The target is the terminase small subunit from an unclassified Zierdtviridae virus, possibly a single domain of it: MSALAQAVLTEERRVEIDKLAMDVVHKSQTDAPLTPVEEALADTVRHLAVVEMRNGNLSQQYRIANNSADQLSAIVVRVVEYAKRLEQSVQVAKDGVLVGEVVAMESILSDLHDAISGENQEAQGE

The starting design is an 89-residue minibinder: SKKKLAQFQEKKEDAEELIEEIEQFLEDEDEQEEELDEIDDDSEEFQESKKDFKKIGKKEKKLAKSLKKLLKKILKVTKKRIKKLKKQQ

Backbone model:
């Protein structure tokens, strides 16, 4: 869903609204009596500030999570491509290779595949 | 042959590079978790999302550590192969 259709505000109107919001909040912090409308407005301005702060906090968390996921995904792609090239090199070199080295490499490559696919039961236990 | 030796030396260098990238990822993940813990937000929405982030991050770190471990095993076998090929020269 796109952002809610925002009221189109000129820069001039936005600055004016910000000043009014600040004036009401400042008045609420004095001993001056507030009308019920001024009290509601001050409460609304403070609530909006809290909501905006919380939205900013969630947005930051989202950006961090997406960056982490992208970094790991790029690493996984490179590891998969490396494993494919290595498997080809192992197949070519099998002549004259000790059976133990070939078995060890094939086992490691199998474990790598399992780790990437998430078929490890520990990774799925969440 | 010299061609086979060069191929395995390239595989060794590639594994070393990938291990370094994984180590950097793990450091970055720890730093990012610390940054999130420093945000002063006690709302239910933020705290629940932070819990989910940490759960996902734990799985991501587990995968990264598994890949690093396997790459180190590959590196060990590759080094043995390089040593054997050098003796044939």
């Amino acid at each position: 869903m796109s952002a809610l259709a925002q009221a189109v505000l000129t820069e001039e109107r936005r600055v004016e609204i910000d000043k009014l919001a600040m004036d009401v909040v400042h008045k609420s912090q004095t001993d001056a009596p507030l009308t019920p409308v001024e009290e509601a407005l001050a409460d609304t301005v403070r609530h909006l500030a809290v909501v905006e702060m919380r939205n900013g906090n969630l947005s930051q968390q989202y950006r961090i999570a997406n960056n982490s996921a992208d970094q790991l995904s790029a690493i996984v792609v490179r590891v998969v491509e490396y494993a494919k090239r290595l498997e080809q090199s192992v197949q070519v070199a099998k002549d004259g290779v000790l059976v133990g080295e070939v078995v060890a490499m094939e086992s490691i490559l199998s474990d790598l595949h399992d780790a990437i696919s998430g078929e490890n039961q520990e990774a799925q236990g969440e | 042959s010299k061609k086979k030796l060069a191929q395995f030396q390239e595989k060794k260098e590639d594994a070393e590079e990938l291990i370094e990238e994984i180590e950097q990822f793990l450091e970055d993940e720890d730093e990012q978790e610390e940054e999130l813990d420093e945000i002063d937000d006690d709302s239910e929405e933020f705290q629940e999302s932070k819990k989910d982030f940490k759960k996902i991050g734990k799985k991501e770190k587990k995968l990264a550590k598994s890949l690093k471990k396997l790459l180190k095993k590959i590196l060990k076998v590759t080094k043995k192969r390089i040593k054997k090929l050098k003796k044939q020269q």

The site is a long, mostly helical surface running roughly from target Arg54 to Ile116, with exposed hydrophobic side chains among polar and charged ones. The binder lays two helices and their connecting loop along it. All structures and effects on binding here come from scored predictions of the complex, not from measurement. Each variant is compared with the parent sequence, the best design up to that point.

## Variant 1: Leu70Tyr + Arg81Tyr

In the binder's second helix, Leu70 packs against target Ile108, Asp111 and Leu112, while Arg81 touches target Val97 and forms a salt bridge with Glu101. Predicted affinity increases, and this variant becomes the parent sequence.

Tyr70 keeps the leucine's partners and adds target Ala115. Tyr81 gives up the salt bridge but lies against target Ala93, Leu98, Glu101, Val102 and Met105. The broad rings probably cover more nonpolar surface, though their separate contributions are unknown.

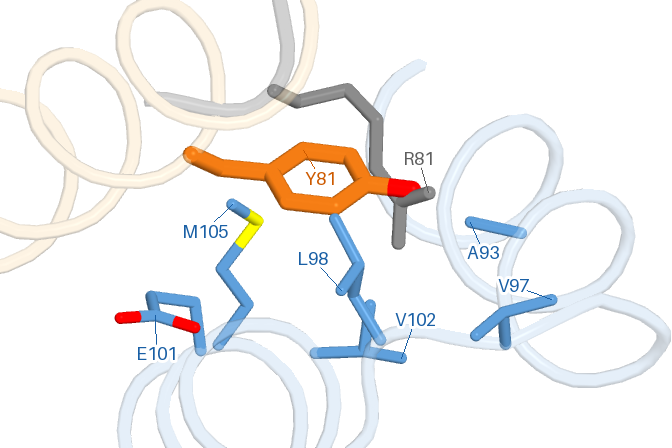
Arg81Tyr, with the old side chain gray, the new one orange, and target residues including Leu98, Glu101 and Met105 blue. In every panel, a dashed line is a polar contact in that particular model; only those that persist from model to model count as bonds in the text.

## Variant 2: Leu18Met + Ile74Leu

Binder Leu18, in the first helix, touches target Arg78, Val79 and Tyr82; Ile74, in the second, touches target Tyr82, Leu86 and Ile108. The pair comes out behind in the prediction and is dropped.

Met18 keeps the same neighbors, but Leu74 trades target Ile108 for Ala83 and Leu98. The pose shifts, and binder Phe8 and Lys11 lose contacts. Even conservative changes around target Tyr82 may disturb how the helices sit.

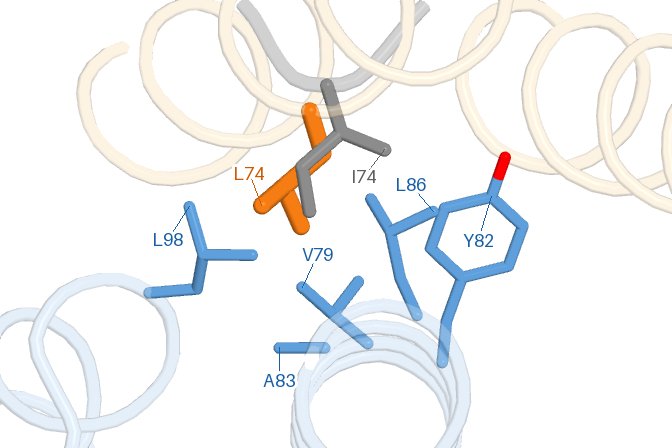
Ile74Leu near target Tyr82, Ala83, Leu86 and Leu98, with the old binder laid onto the new pose.

## Variant 3: Phe8Met + Leu67Gln

Binder Phe8 rests on target Leu86, Ser89, Val90, Ala93 and Met105, and binder Leu67 on target Val79 and Ile116. The modelled interaction gets weaker, so the parent sequence stays.

Met8 only grazes target Leu86, and Gln67 contacts just Val76. Losing the ring's coverage and placing an amide among hydrophobic residues are both plausible costs.

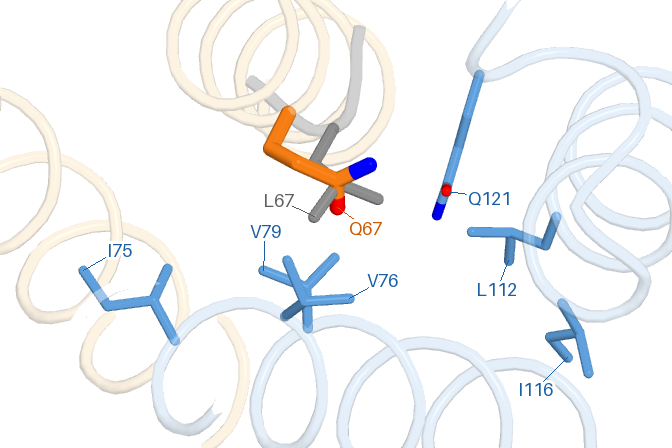
Leu67Gln among target Val76, Val79, Leu112 and Ile116.

## Variant 4: Phe25Tyr + Lys59Glu

Binder Phe25 lies against target Ser68, Gln71, Leu72 and Ile75, while Lys59 pairs with the target's terminal Glu126. Predicted affinity is essentially unchanged, and neither mutation is kept.

Tyr25 preserves the packing and adds a hydrogen bond to target Ser68; Glu59 has no lasting partner. The changes may offset each other, or both may matter little.

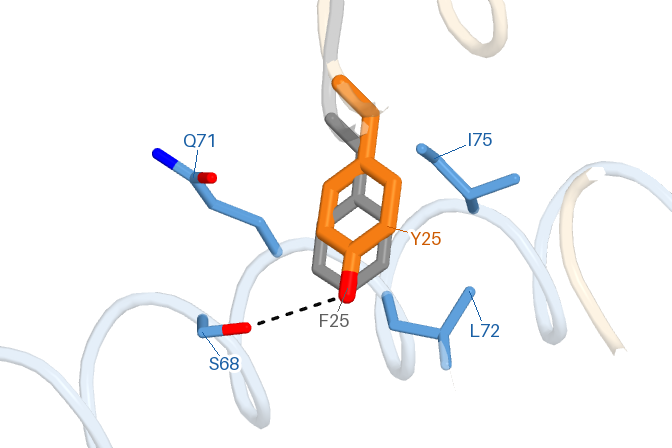
Phe25Tyr beside target Ser68, Gln71, Leu72 and Ile75.

## Variant 5: Lys11His + Leu63Phe

Binder Lys11 touches target Tyr82, Arg85 and Leu86, putting two positive charges close together. Binder Leu63 only brushes target Leu72, Val76, Ala115 and Asn120. The predicted effect is positive, and both mutations enter the parent sequence.

His11 retains a backbone hydrogen bond to target Tyr82 and gains a hydrogen bond to Ser89. Being mostly uncharged, it likely eases repulsion from target Arg85. Phe63 packs against target Leu72, Val76 and Ile116, apparently filling space that leucine leaves open. Either mutation, or both, could be responsible.

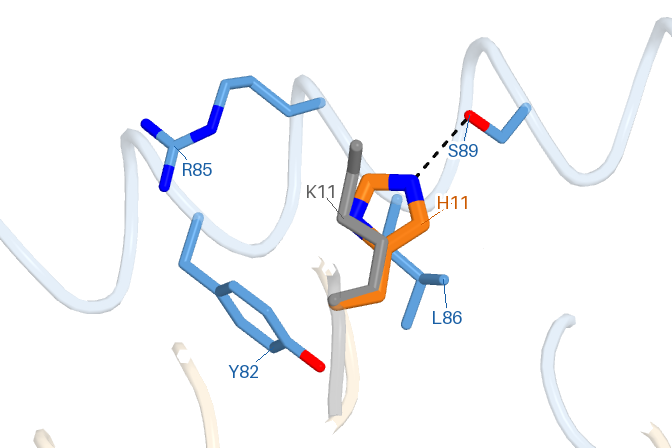
Lys11His with target Tyr82, Arg85, Leu86 and Ser89.

## Variant 6: Asp28Asn + Glu48Asp

Binder Asp28 makes glancing contact with target Gln71, and Glu48 has no consistent target partner. The variant ties with the parent sequence by the score and is set aside.

Asn28 and Asp48 are just as detached, which probably explains the tie.

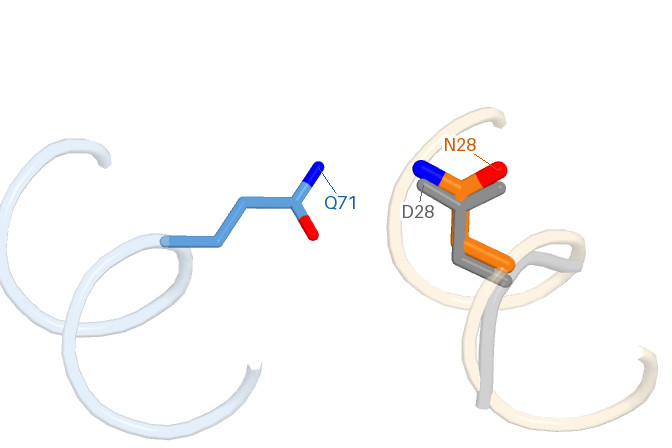
Asp28Asn near target Gln71.

## Variant 7: Asp28Asn + Glu60Met

The same mutation beside target Gln71 now accompanies one at binder Glu60, which touches target Leu72. The modelled interaction holds steady, and the parent sequence stands.

Asn28 this time hydrogen-bonds to target Gln71, and Met60 spreads across Ser68, Ala69 and Leu72. The added contacts bring no evident benefit.

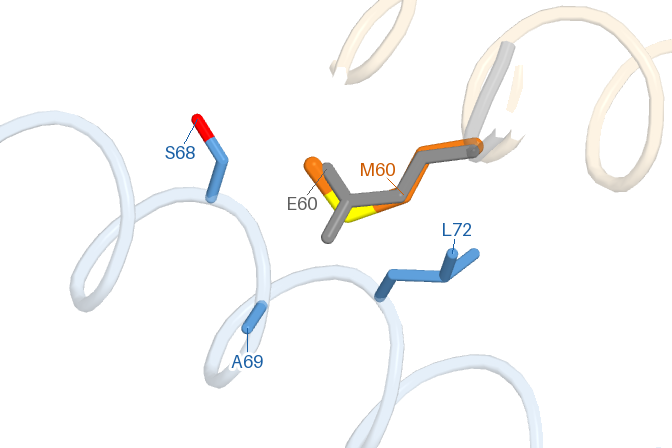
Glu60Met against target Ser68, Ala69 and Leu72.

## Variant 8: Lys4Glu + Phe53Ile

Binder Lys4 makes no persistent target contact, whereas Phe53 covers target Gln61, Ile64 and Ala65. The predicted effect is neutral, so neither mutation carries forward.

Glu4 skims target Ala93, and Ile53 keeps Gln61 and Ala65 but loses Ile64. An aromatic ring seems dispensable here.

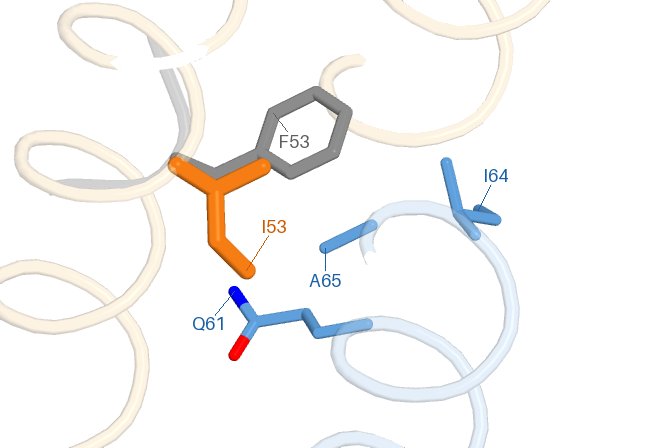
Phe53Ile beside target Gln61, Ile64 and Ala65.

## Variant 9: Ile39Lys + Glu60Ile

Ile39, in the binder's loop, touches target Asn57 and Gln60, and binder Glu60 meets target Leu72. This pair comes out level in the prediction and is not retained.

Lys39 replaces packing with a hydrogen bond to target Gln60, while binder Glu35 loses its own bond to that residue, possibly an even exchange. Ile60 still touches only target Leu72.

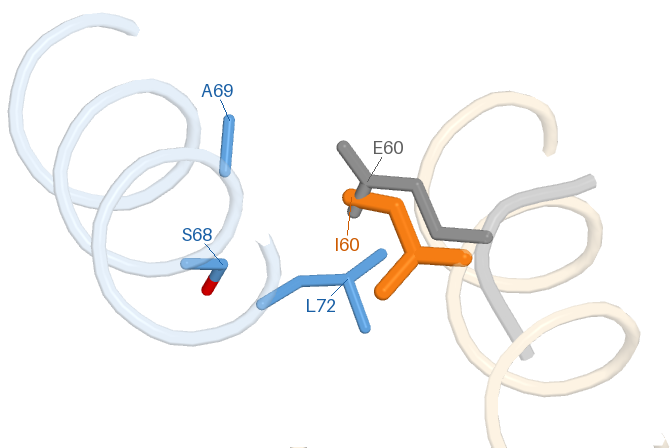
Glu60Ile near target Ser68, Ala69 and Leu72.

## Variant 10: Phe53Ile + Glu60Met

Two earlier mutations are combined, replacing binder Phe53 over target Gln61, Ile64 and Ala65, and binder Glu60 beside target Leu72. Predicted affinity scarcely moves, leaving the parent sequence in place.

As before, Ile53 loses target Ile64 and Met60 adds Ser68 and Ala69. Both positions appear tolerant.

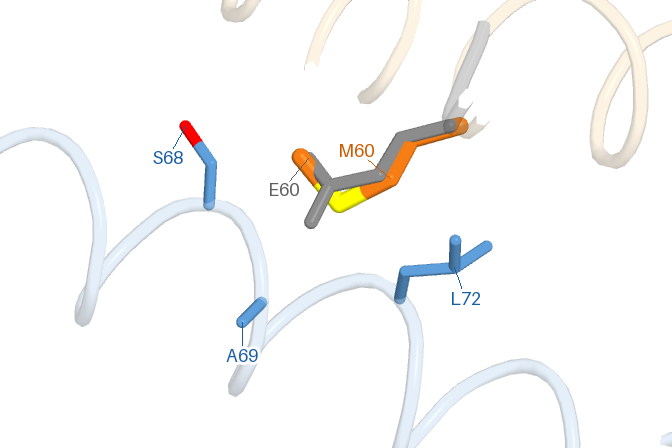
Glu60Met alongside target Ser68, Ala69 and Leu72.

## Variant 11: Ser49Leu + Ala64Phe

Binder Ser49 hydrogen-bonds to target Gln61, and binder Ala64 hardly reaches target Leu72. By the score the variant is neither superior nor inferior, and it is discarded.

Leu49 loses the hydrogen bond. Phe64 reaches target Leu72, Ile75 and Val76, but binder Ile22, Phe25 and Phe63 each lose a contact. The new ring may simply compete for surface already covered.

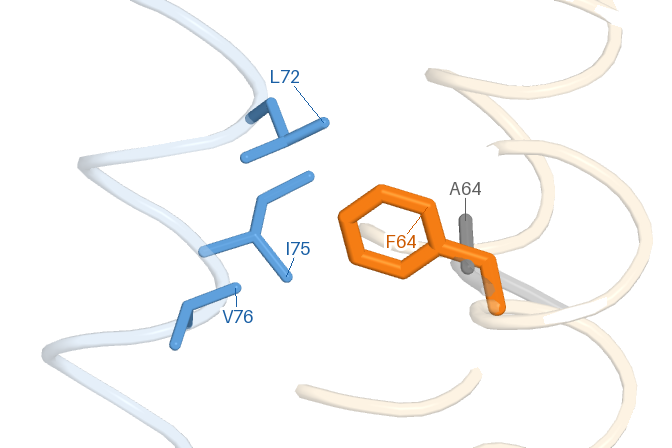
Ala64Phe against target Leu72, Ile75 and Val76.

## Variant 12: Leu36Ile + Tyr81Lys

Binder Leu36 touches target Gln61, and Tyr81 covers target Leu98, Glu101, Val102 and Met105. Predicted affinity decreases, so both mutations are rejected.

Ile36 adds target Ile64, but Lys81 holds only Glu101, and binder Lys84 and Gln88 lose target Leu98. Uncovering this hydrophobic patch is the likelier cause, consistent with variant 1, although position 81 never changes alone.

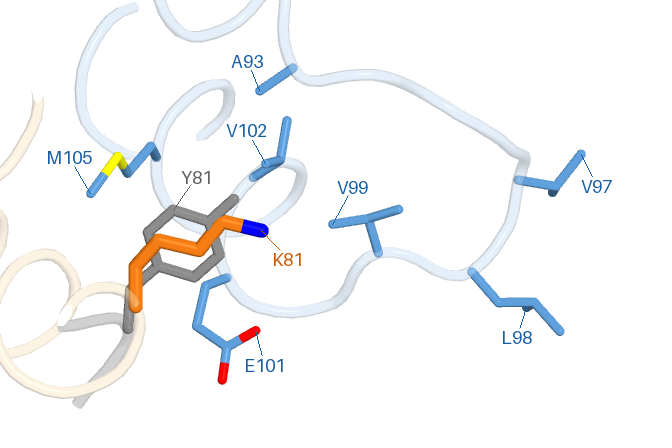
Tyr81Lys with target Leu98, Glu101, Val102 and Met105.

## Variant 13: Glu21Ala + Thr78Asn

Binder Glu21 forms a salt bridge with target Arg78, and binder Thr78 lightly touches target Met105. The modelled interaction is about as strong as before, and the parent sequence is unchanged.

Ala21 gives up the salt bridge, while Asn78 packs against target Met105. The ion pair may be worth little, or small gains elsewhere may compensate.

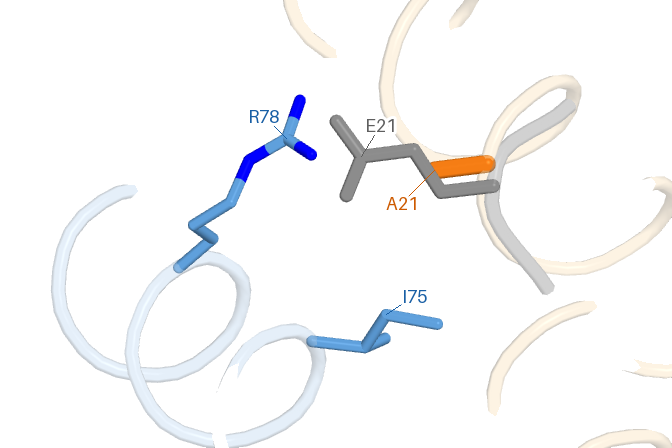
Glu21Ala near target Ile75 and Arg78.

## Variant 14: Glu35Phe + Phe53Met

Binder Glu35 hydrogen-bonds to target Gln60, and Phe53 sits on target Gln61, Ile64 and Ala65. The prediction shows no clear difference, and neither mutation is adopted.

Phe35 packs against target Gln60 and Ile64, while Met53 releases Ile64, so coverage may merely pass between binder helices.

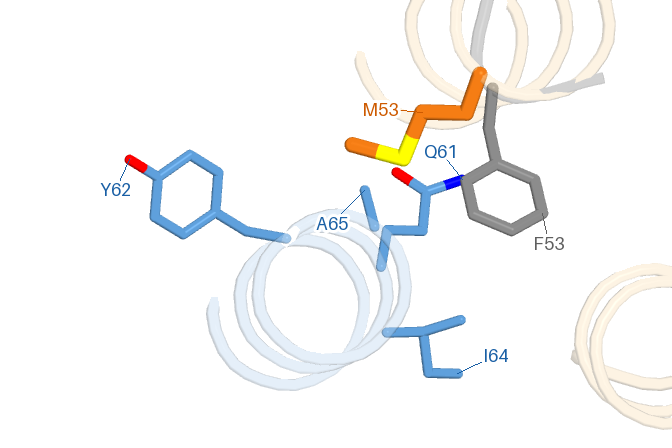
Phe53Met beside target Gln61, Tyr62, Ile64 and Ala65.

## Variant 15: Ser49Thr + Gln88Met

Binder Ser49 has its hydrogen bond to target Gln61, and Gln88, near the binder's C-terminus, touches target Leu98. With predicted affinity about equal, the parent sequence remains.

Thr49 packs against target Gln61 and Tyr62 instead of hydrogen-bonding, and Met88 adds target Val97. These peripheral contacts seem to count for little.

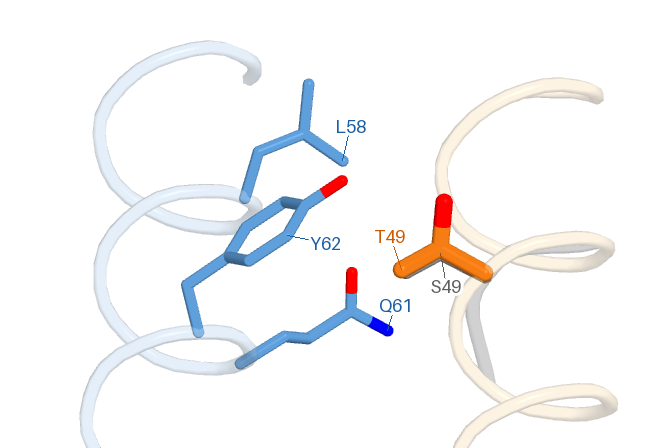
Ser49Thr near target Leu58, Gln61 and Tyr62.

## Variant 16: Phe53Tyr + Glu60Leu

Binder Phe53 contacts target Gln61, Ile64 and Ala65, and binder Glu60 contacts target Leu72. The predicted effect is negligible, and the mutations are not kept.

Tyr53 exchanges target Ile64 for Tyr62, and Leu60 adds target Ser68. Again, neither position seems selective among the side chains tried.

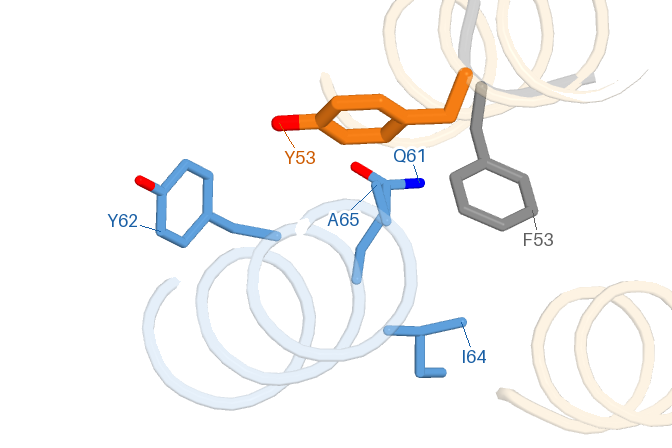
Phe53Tyr with target Gln61, Tyr62, Ile64 and Ala65.

## What this target wants

The best design is variant 5, carrying Lys11His + Leu63Phe + Leu70Tyr + Arg81Tyr: SKKKLAQFQEHKEDAEELIEEIEQFLEDEDEQEEELDEIDDDSEEFQESKKDFKKIGKKEKKFAKSLKKYLKKILKVTKKYIKKLKKQQ

It is far superior to the starting design by the score, and its interface is predicted with confidence.

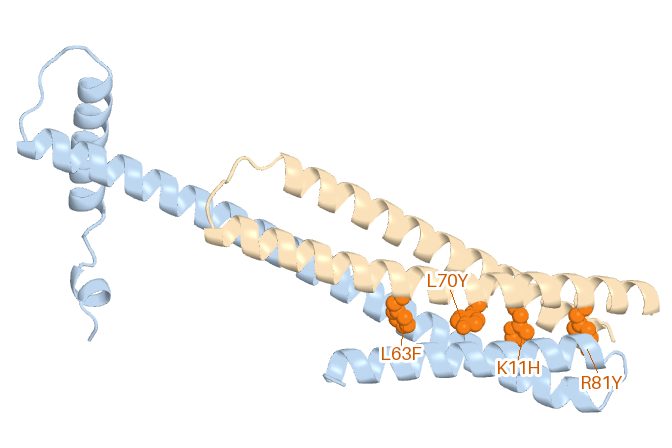
The whole final complex, with the target pale blue, the binder pale orange, and side chains that differ from the start as orange spheres.

The predictions favor aromatic side chains on the target's hydrophobic patches: binder Phe8 against Leu86 and Ala93, Phe63 against Leu72, Val76 and Ile116, Tyr70 against Ile108 and Leu112, and Tyr81 against Leu98, Val102 and Met105. They also favor keeping aliphatic binder Leu18, Leu67 and Ile74, and having a mostly neutral hydrogen-bonding residue, His11, beside target Arg85 and Ser89. Because the mutations come in pairs, each individual assignment is an inference.

The predictions argue against polar replacements at binder positions 67 and 81, removing the ring at 8, and reshaping the packing around target Tyr82. Binder positions 28, 49, 53 and 60 tolerate the substitutions tried, but extra contacts there bring no clear predicted gain.